How does a binder grip a surface crowded with negative charge? Carboxylates are comfortable in water, so a protein that covers them must make up for the water it displaces. The target here, a 2Fe-2S ferredoxin-type domain-containing protein from the Bacteroidota/Chlorobiota group, poses this problem across an acidic loop and a neighbouring acidic helix.

Target sequence: MVTLLGLVKEYNTIKINIDGEKIDLKIKKSETILDAALDNDIDLPYSCQSGVCTACMAHLTKGEVDMEISDGLSDEEIEDGYILCCQAQPTTDDVEIEVE

The binder is a nanobody, and it starts as: DVQLVESGGGLVQPGGSLRLSCAASGRSLSNYPMGWFRQAPGKEREFVVAINRSRTRMDAVSLEGRFTISRDNAKNTVYLQINSLRPEDTAVYYCASNSGIGLLEDVSEERMHYWGQGTLVTVSS

Numbering runs sequentially along each chain and follows no antibody scheme. Nothing here is measured: the structures are predicted, and each outcome reflects how the model rates the interface. All replacements are in the binder, and each step starts from the best design so far.

## Step 1: Y32F and G100S

Y32 in CDR1 hydrogen-bonds to target D66, and the backbone of G100 in CDR3 bonds to target E64. With Y32F and G100S, the design ranks far worse. The model cannot place it reliably, so the cause may be the missing hydroxyl, crowding where glycine was, or both.

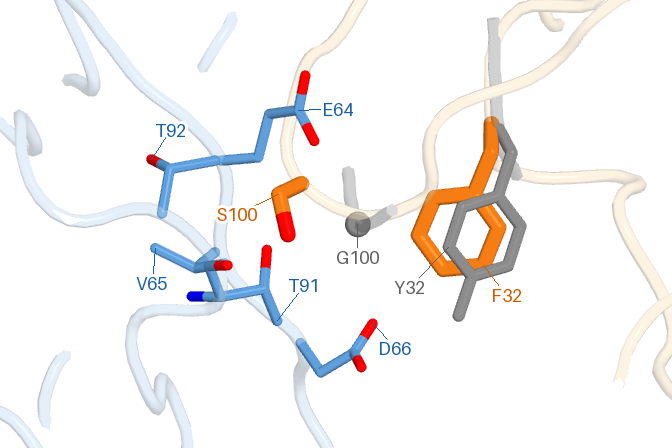
G100S and Y32F are overlaid on the earlier pose near target E64, D66 and T91, with old side chains gray, new ones orange and target residues blue. These views use one predicted model apiece and draw its polar contacts as dashes; only those that persist from model to model count as bonds in the text.

## Step 2: S54T and R111K

S54 in CDR2 bonds to target E79 through both backbone and side chain, while R111 in CDR3 forms a salt bridge with target D94. The pair S54T and R111K ranks far worse. No dependable complex emerges to explain why, although both replacements keep their chemical class.

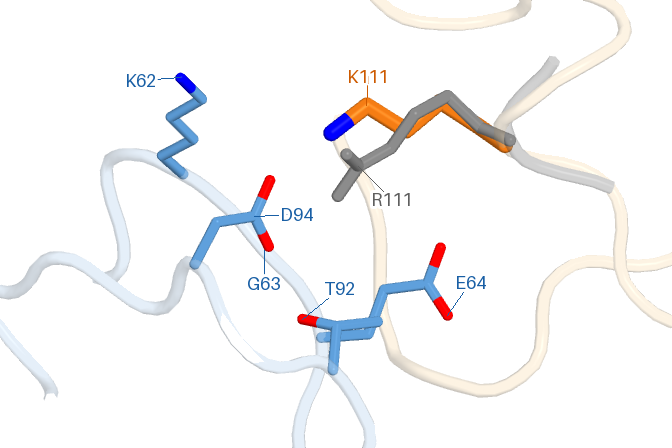
R111K is overlaid on the earlier pose near target E64 and D94.

## Step 3: N98Q

N98Q lengthens a CDR3 amide that rests against target E64 and hydrogen-bonds to it. The design ranks better, and Q98 is carried forward. Glutamine keeps both interactions, while binder R27 gains a salt bridge to target D66, binder S99 a backbone bond to target T91, and binder I101 a contact with target I78. The extra methylene may let the loops settle more favorably.

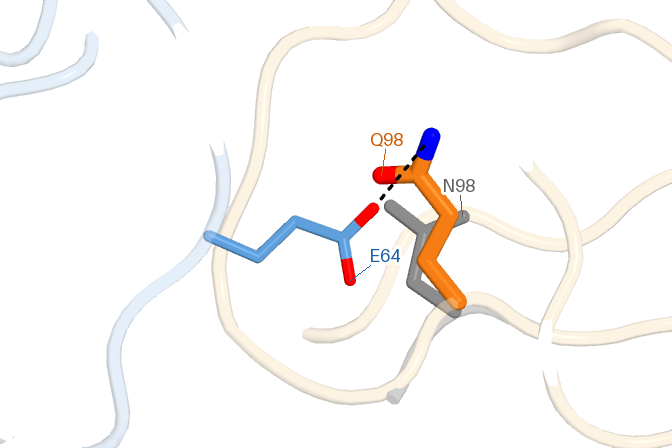
N98Q is shown beside target E64.

## Step 4: L103H and R111L

L103H puts a polar ring where leucine touches target T61, and R111L removes the charge paired with target D94. The result ranks far worse and has no trustworthy pose. Losing either the nonpolar contact or the salt bridge could be responsible.

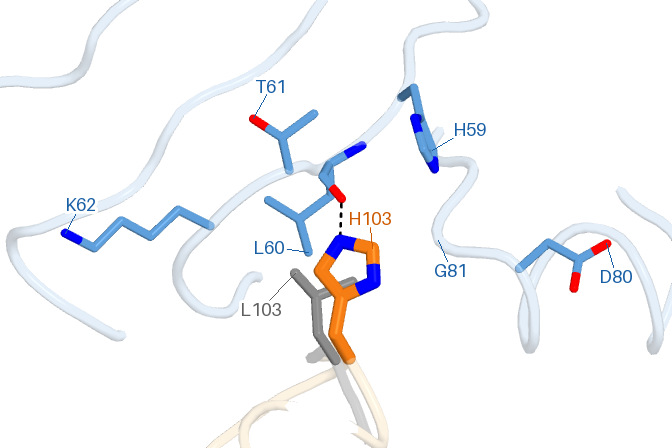
L103H is shown near target L60, T61 and G81.

## Step 5: S54G

S54G removes the hydroxyl that bonds to target E79. This variant ranks worse. Glycine keeps the backbone bond, but the side-chain bond goes, as does the contact of binder N52 with E79. A side chain here probably helps seat CDR2 on the helix.

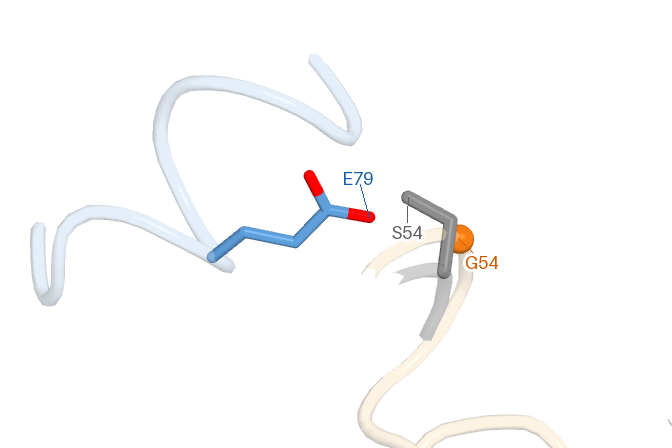
S54G is shown beside target E79.

## Step 6: Y32R and R53Y

Y32R replaces the tyrosine bonded to target D66, and R53Y replaces an arginine that lies against target D75 and E79 and pairs with the charge of D75. Together they rank better, giving the new best design so far.

R32 forms a salt bridge with D66, and Y53 spreads across D75, E76 and E79, while binder N31 gains a hydrogen bond to D75. A charge at the loop and a broad ring on the helix seem to outweigh some polar contacts lost elsewhere, though this step cannot divide the credit.

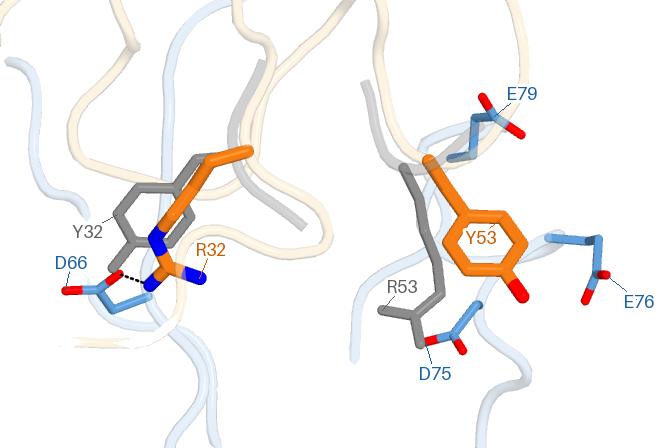
R53Y and Y32R are shown with target D66, D75, E76 and E79.

## Step 7: S54R and I101P

S54R changes the serine bonded to target E79. I101P changes a residue that touches target V65 and I78 and bonds to V65 backbone to backbone. The design ranks far worse, with no reliable placement. Proline lacks a backbone NH and restricts the chain, making it a plausible culprit, but it is not tested alone.

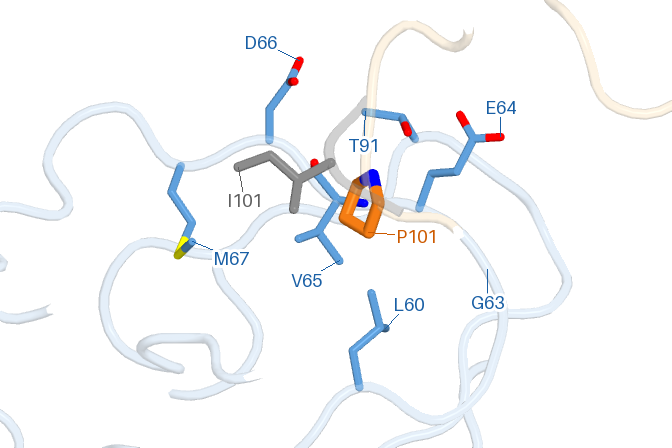
I101P is overlaid on the earlier pose near target E64, V65 and M67.

## Step 8: N52D and D106S

Binder N52 rests against target E79, whereas D106 only grazes target K62 and G63. Making N52D and D106S leaves the design ranking far worse. Its pose is uncertain, but a new carboxylate beside E79 would be expected to repel it.

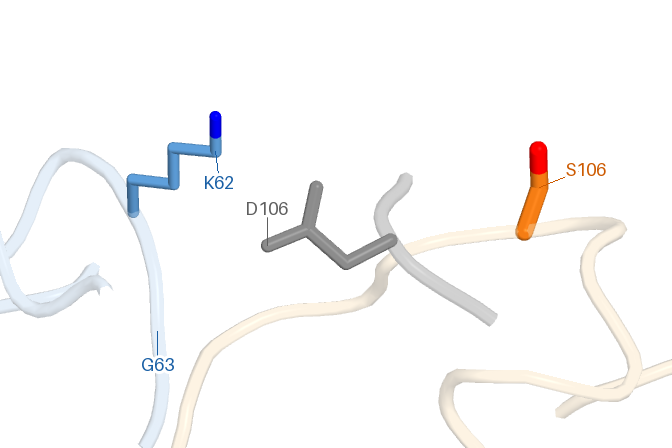
D106S is overlaid on the earlier pose near target K62 and G63.

## Step 9: Y53N and Q98V

Y53N shrinks the residue covering target D75, E76 and E79, and Q98V shortens the one against target E64. This combination ranks worse. V98 still touches E64, but N53 reaches only E79, so reduced coverage of the helix is the likelier cost.

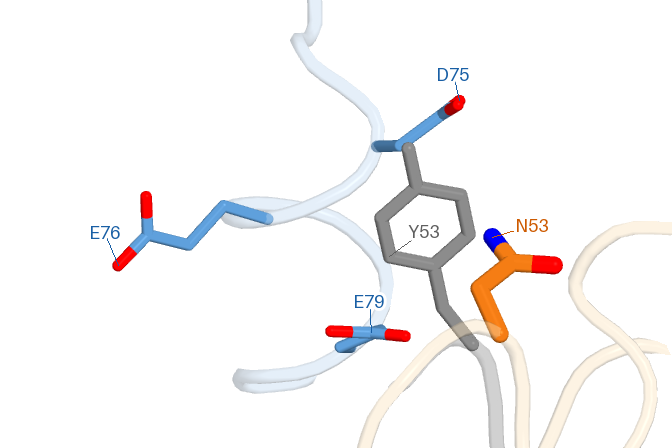
Y53N is shown with target D75, E76 and E79.

## Step 10: S99F and L103Y

Binder S99 hydrogen-bonds to target E64 through backbone and side chain, and L103 lies against target L60 and T61. With S99F and L103Y, the ranking is far worse. Y103 adds hydrogen bonds to target H59 and the L60 backbone, but F99 gives up E64 and simply leans on target T91. The added contacts apparently cannot make up for those lost.

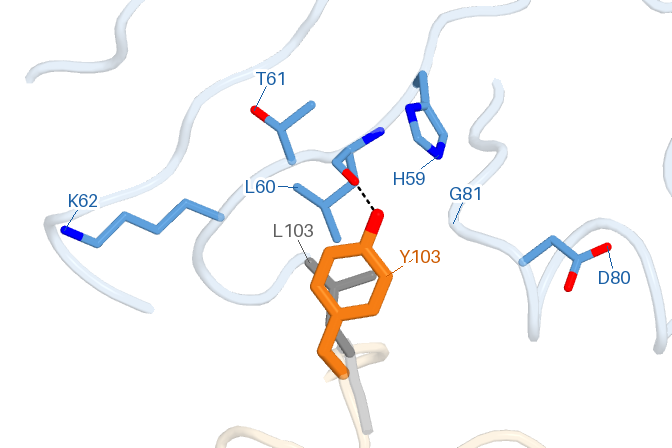
L103Y is shown with target H59, L60, T61 and G81.

## Step 11: Y53R and R55I

Y53R returns arginine to the tyrosine's place on the helix, and R55I replaces a residue that touches target E79 and pairs with target D80. The variant ranks far worse. R53 regains its salt bridge to target D75 but covers neither E76 nor E79, and I55 cannot pair with D80. Both losses may contribute.

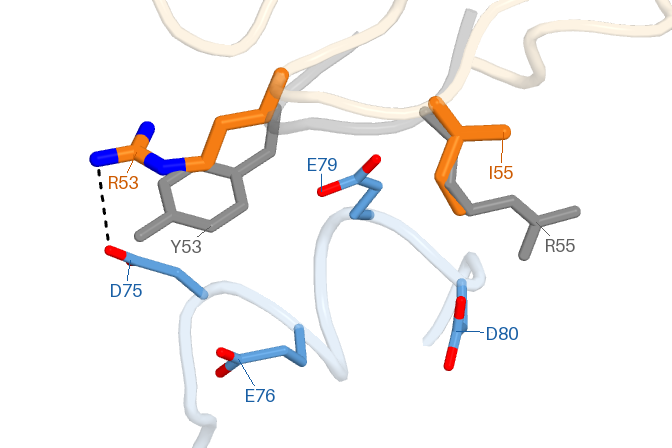
Y53R and R55I are shown with target D75, E76, E79 and D80.

## Step 12: G100V

G100V adds a branched side chain where the binder's backbone bonds to target E64. On its own, it ranks far worse. Valine presses against target E64 and D66, and both the backbone bond and the bridge from binder R32 to D66 disappear. Glycine probably permits a close approach that valine obstructs.

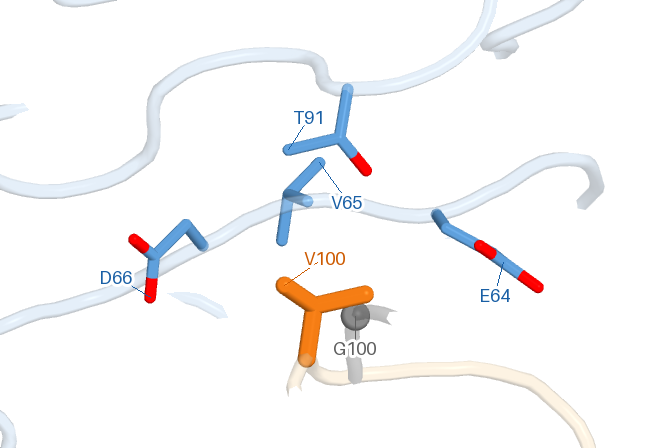
G100V is shown with target E64, V65, D66 and T91.

## Step 13: R32G and S99Y

R32G removes the partner of target D66, while S99Y replaces the serine bonded to target E64. The pair ranks far worse. G32 makes no lasting contact, and Y99 trades E64 for target T91, as phenylalanine did. The repetition suggests that rings fit position 99 poorly, although the lost salt bridge could also explain the drop.

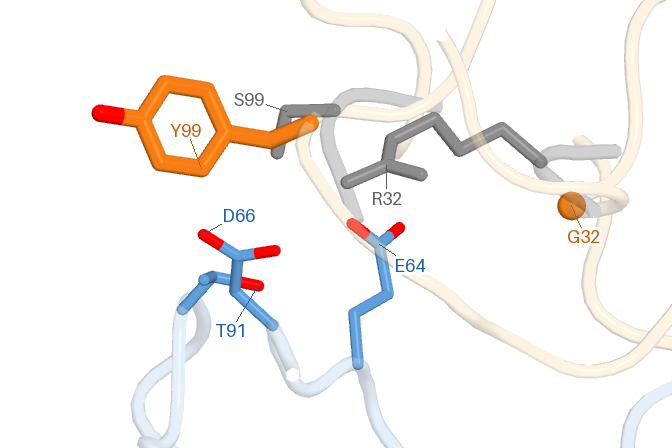
S99Y and R32G are shown with target E64, D66 and T91.

## Step 14: Y53R and I101V

Y53R exchanges the ring over target D75, E76 and E79, and I101V trims the side chain touching target V65 and I78. This design ranks far worse. R53 pairs with D75 but misses E76, and binder N31 loses its bond to D75. V101 keeps only the backbone bond to V65. Poorer packing at either position may be the cause.

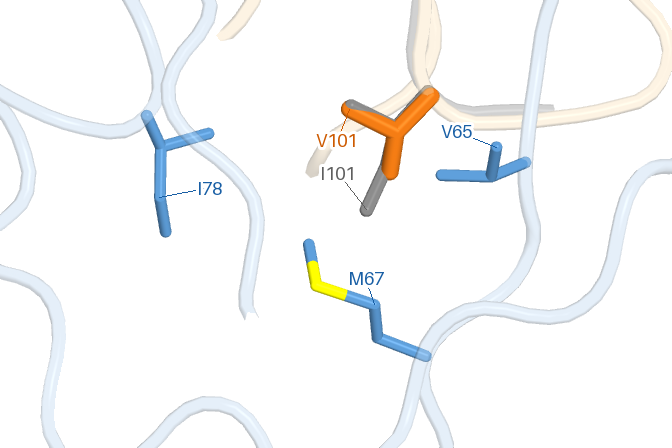
I101V is shown with target V65, M67 and I78.

## Step 15: S54G

S54G again removes the hydroxyl bonded to target E79, now with R32 and Y53 in the binder. It ranks worse here too. Glycine scarcely reaches E79, and binder N31 and N52 lose contacts with the helix, supporting the idea that this side chain steadies its neighbours.

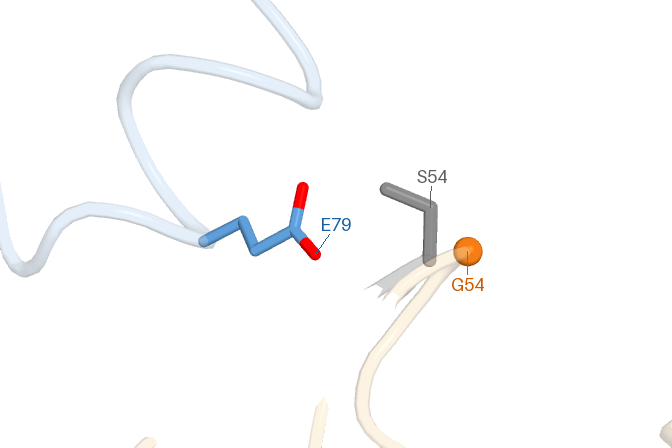
S54G is shown next to target E79.

## Step 16: Q98L and I101V

Q98L removes the amide lying against target E64, and I101V shortens the residue against target V65 and I78. The ranking is about level, and neither replacement is kept. L98 still touches E64, while V101 retains the backbone bond and the I78 contact. Valine is evidently tolerable in this setting, which hints that Y53R was the larger problem in step 14.

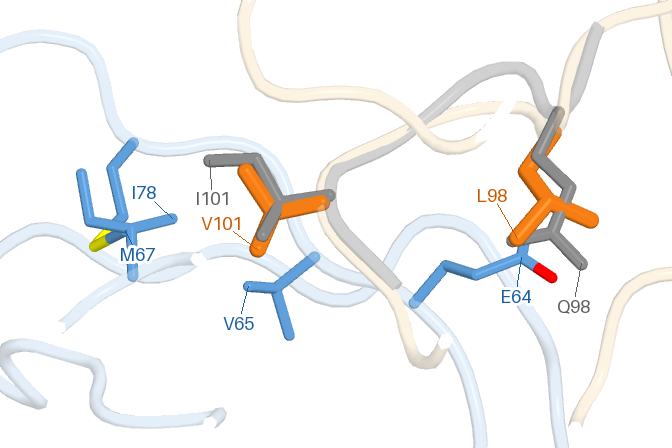
I101V and Q98L are shown with target E64, V65, M67 and I78.

## Step 17: S54Y and L103H

S54Y replaces the serine bonded to target E79, and L103H the leucine against target L60 and T61. Together they rank far worse. Y54 lies on target E76 and E79, where binder Y53 loses its packing, so the rings may compete. H103 bonds to the L60 backbone but gives up leucine's nonpolar contacts, another possible cost.

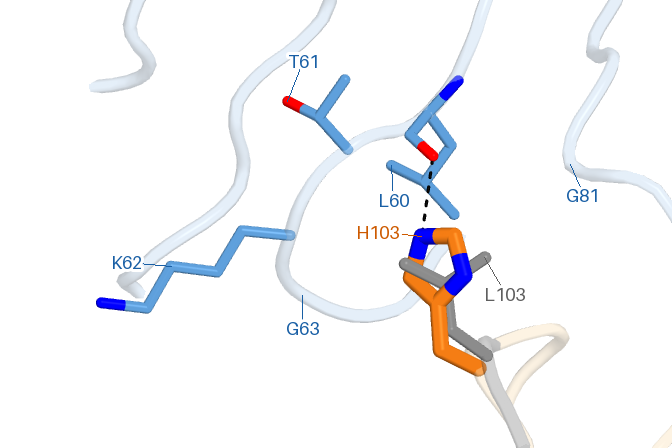
L103H is shown with target L60, T61 and K62.

## Step 18: S54D and I101V

S54D puts an acid in place of the serine bonded to target E79, and I101V trims the contact with target V65 and I78. The variant ranks far worse, and the model finds no convincing arrangement. Since valine was tolerated in step 16, repulsion between D54 and E79 is the more likely reason.

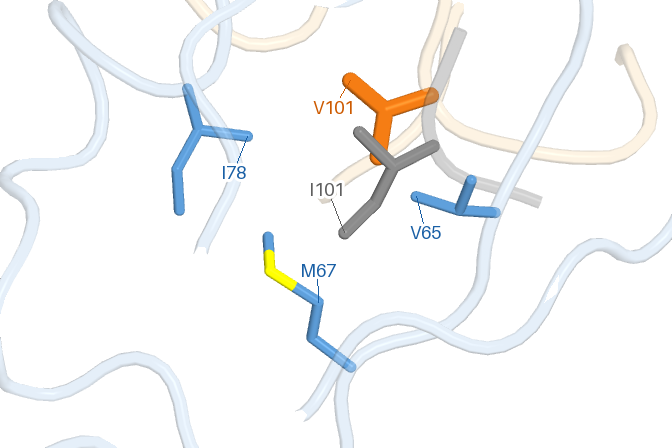
I101V is overlaid on the earlier pose near target V65, M67 and I78.

## Step 19: S54R and S99Q

S54R and S99Q replace the serines that hydrogen-bond to target E79 and E64, respectively. The design ranks better, and both are kept. Each new residue preserves its backbone bond, and R54 adds a salt bridge to target E76. That charge pair is a plausible source of the gain, though the replacements are not separated. The result also points to proline as the trouble in step 7.

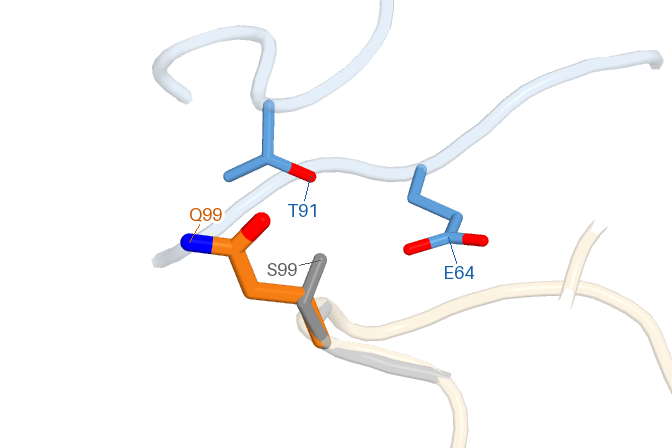
S99Q is shown with target E64 and T91.

## What this target wants

The best design overall carries Y32R, R53Y, S54R, N98Q and S99Q. It ranks far better than the start, and its interface is predicted with confidence.

Final sequence: DVQLVESGGGLVQPGGSLRLSCAASGRSLSNRPMGWFRQAPGKEREFVVAINYRRTRMDAVSLEGRFTISRDNAKNTVYLQINSLRPEDTAVYYCASQQGIGLLEDVSEERMHYWGQGTLVTVSS

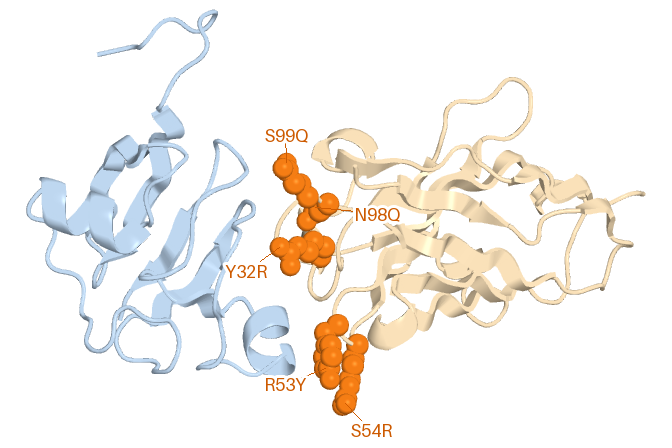
The whole final complex is shown with the target pale blue, the binder pale orange and the side chains that differ from the start as orange spheres.

The predictions favor positive charges placed within reach of particular acids: binder R32 at target D66, R54 at E76, R55 at D80 and R111 at D94. Charge is not preferred everywhere, however. At binder position 53, the better designs lay a tyrosine across the helix, with the neutral binder amides N31 and N52 meeting target D75 and E79.

Along the target's loop, the predictions favor close backbone contact. Binder residues 99 and 100 bond through their backbones to target E64, with serine or glutamine at 99 and glycine at 100. Position 101 bonds to the backbone of target V65 and suits an aliphatic side chain, with isoleucine reaching target V65, M67 and I78. Leucine at binder 103 covers target L60 and T61. At binder 98, glutamine is preferred to asparagine, though its amide appears dispensable.

The clearest things to avoid, each tested alone, are valine's bulk at binder position 100 and loss of the side chain at 54. Paired replacements argue more tentatively against acids at 52 or 54, aromatic rings at 54, 99 or 103, proline at 101, and removal of the arginines at 32, 55 or 111.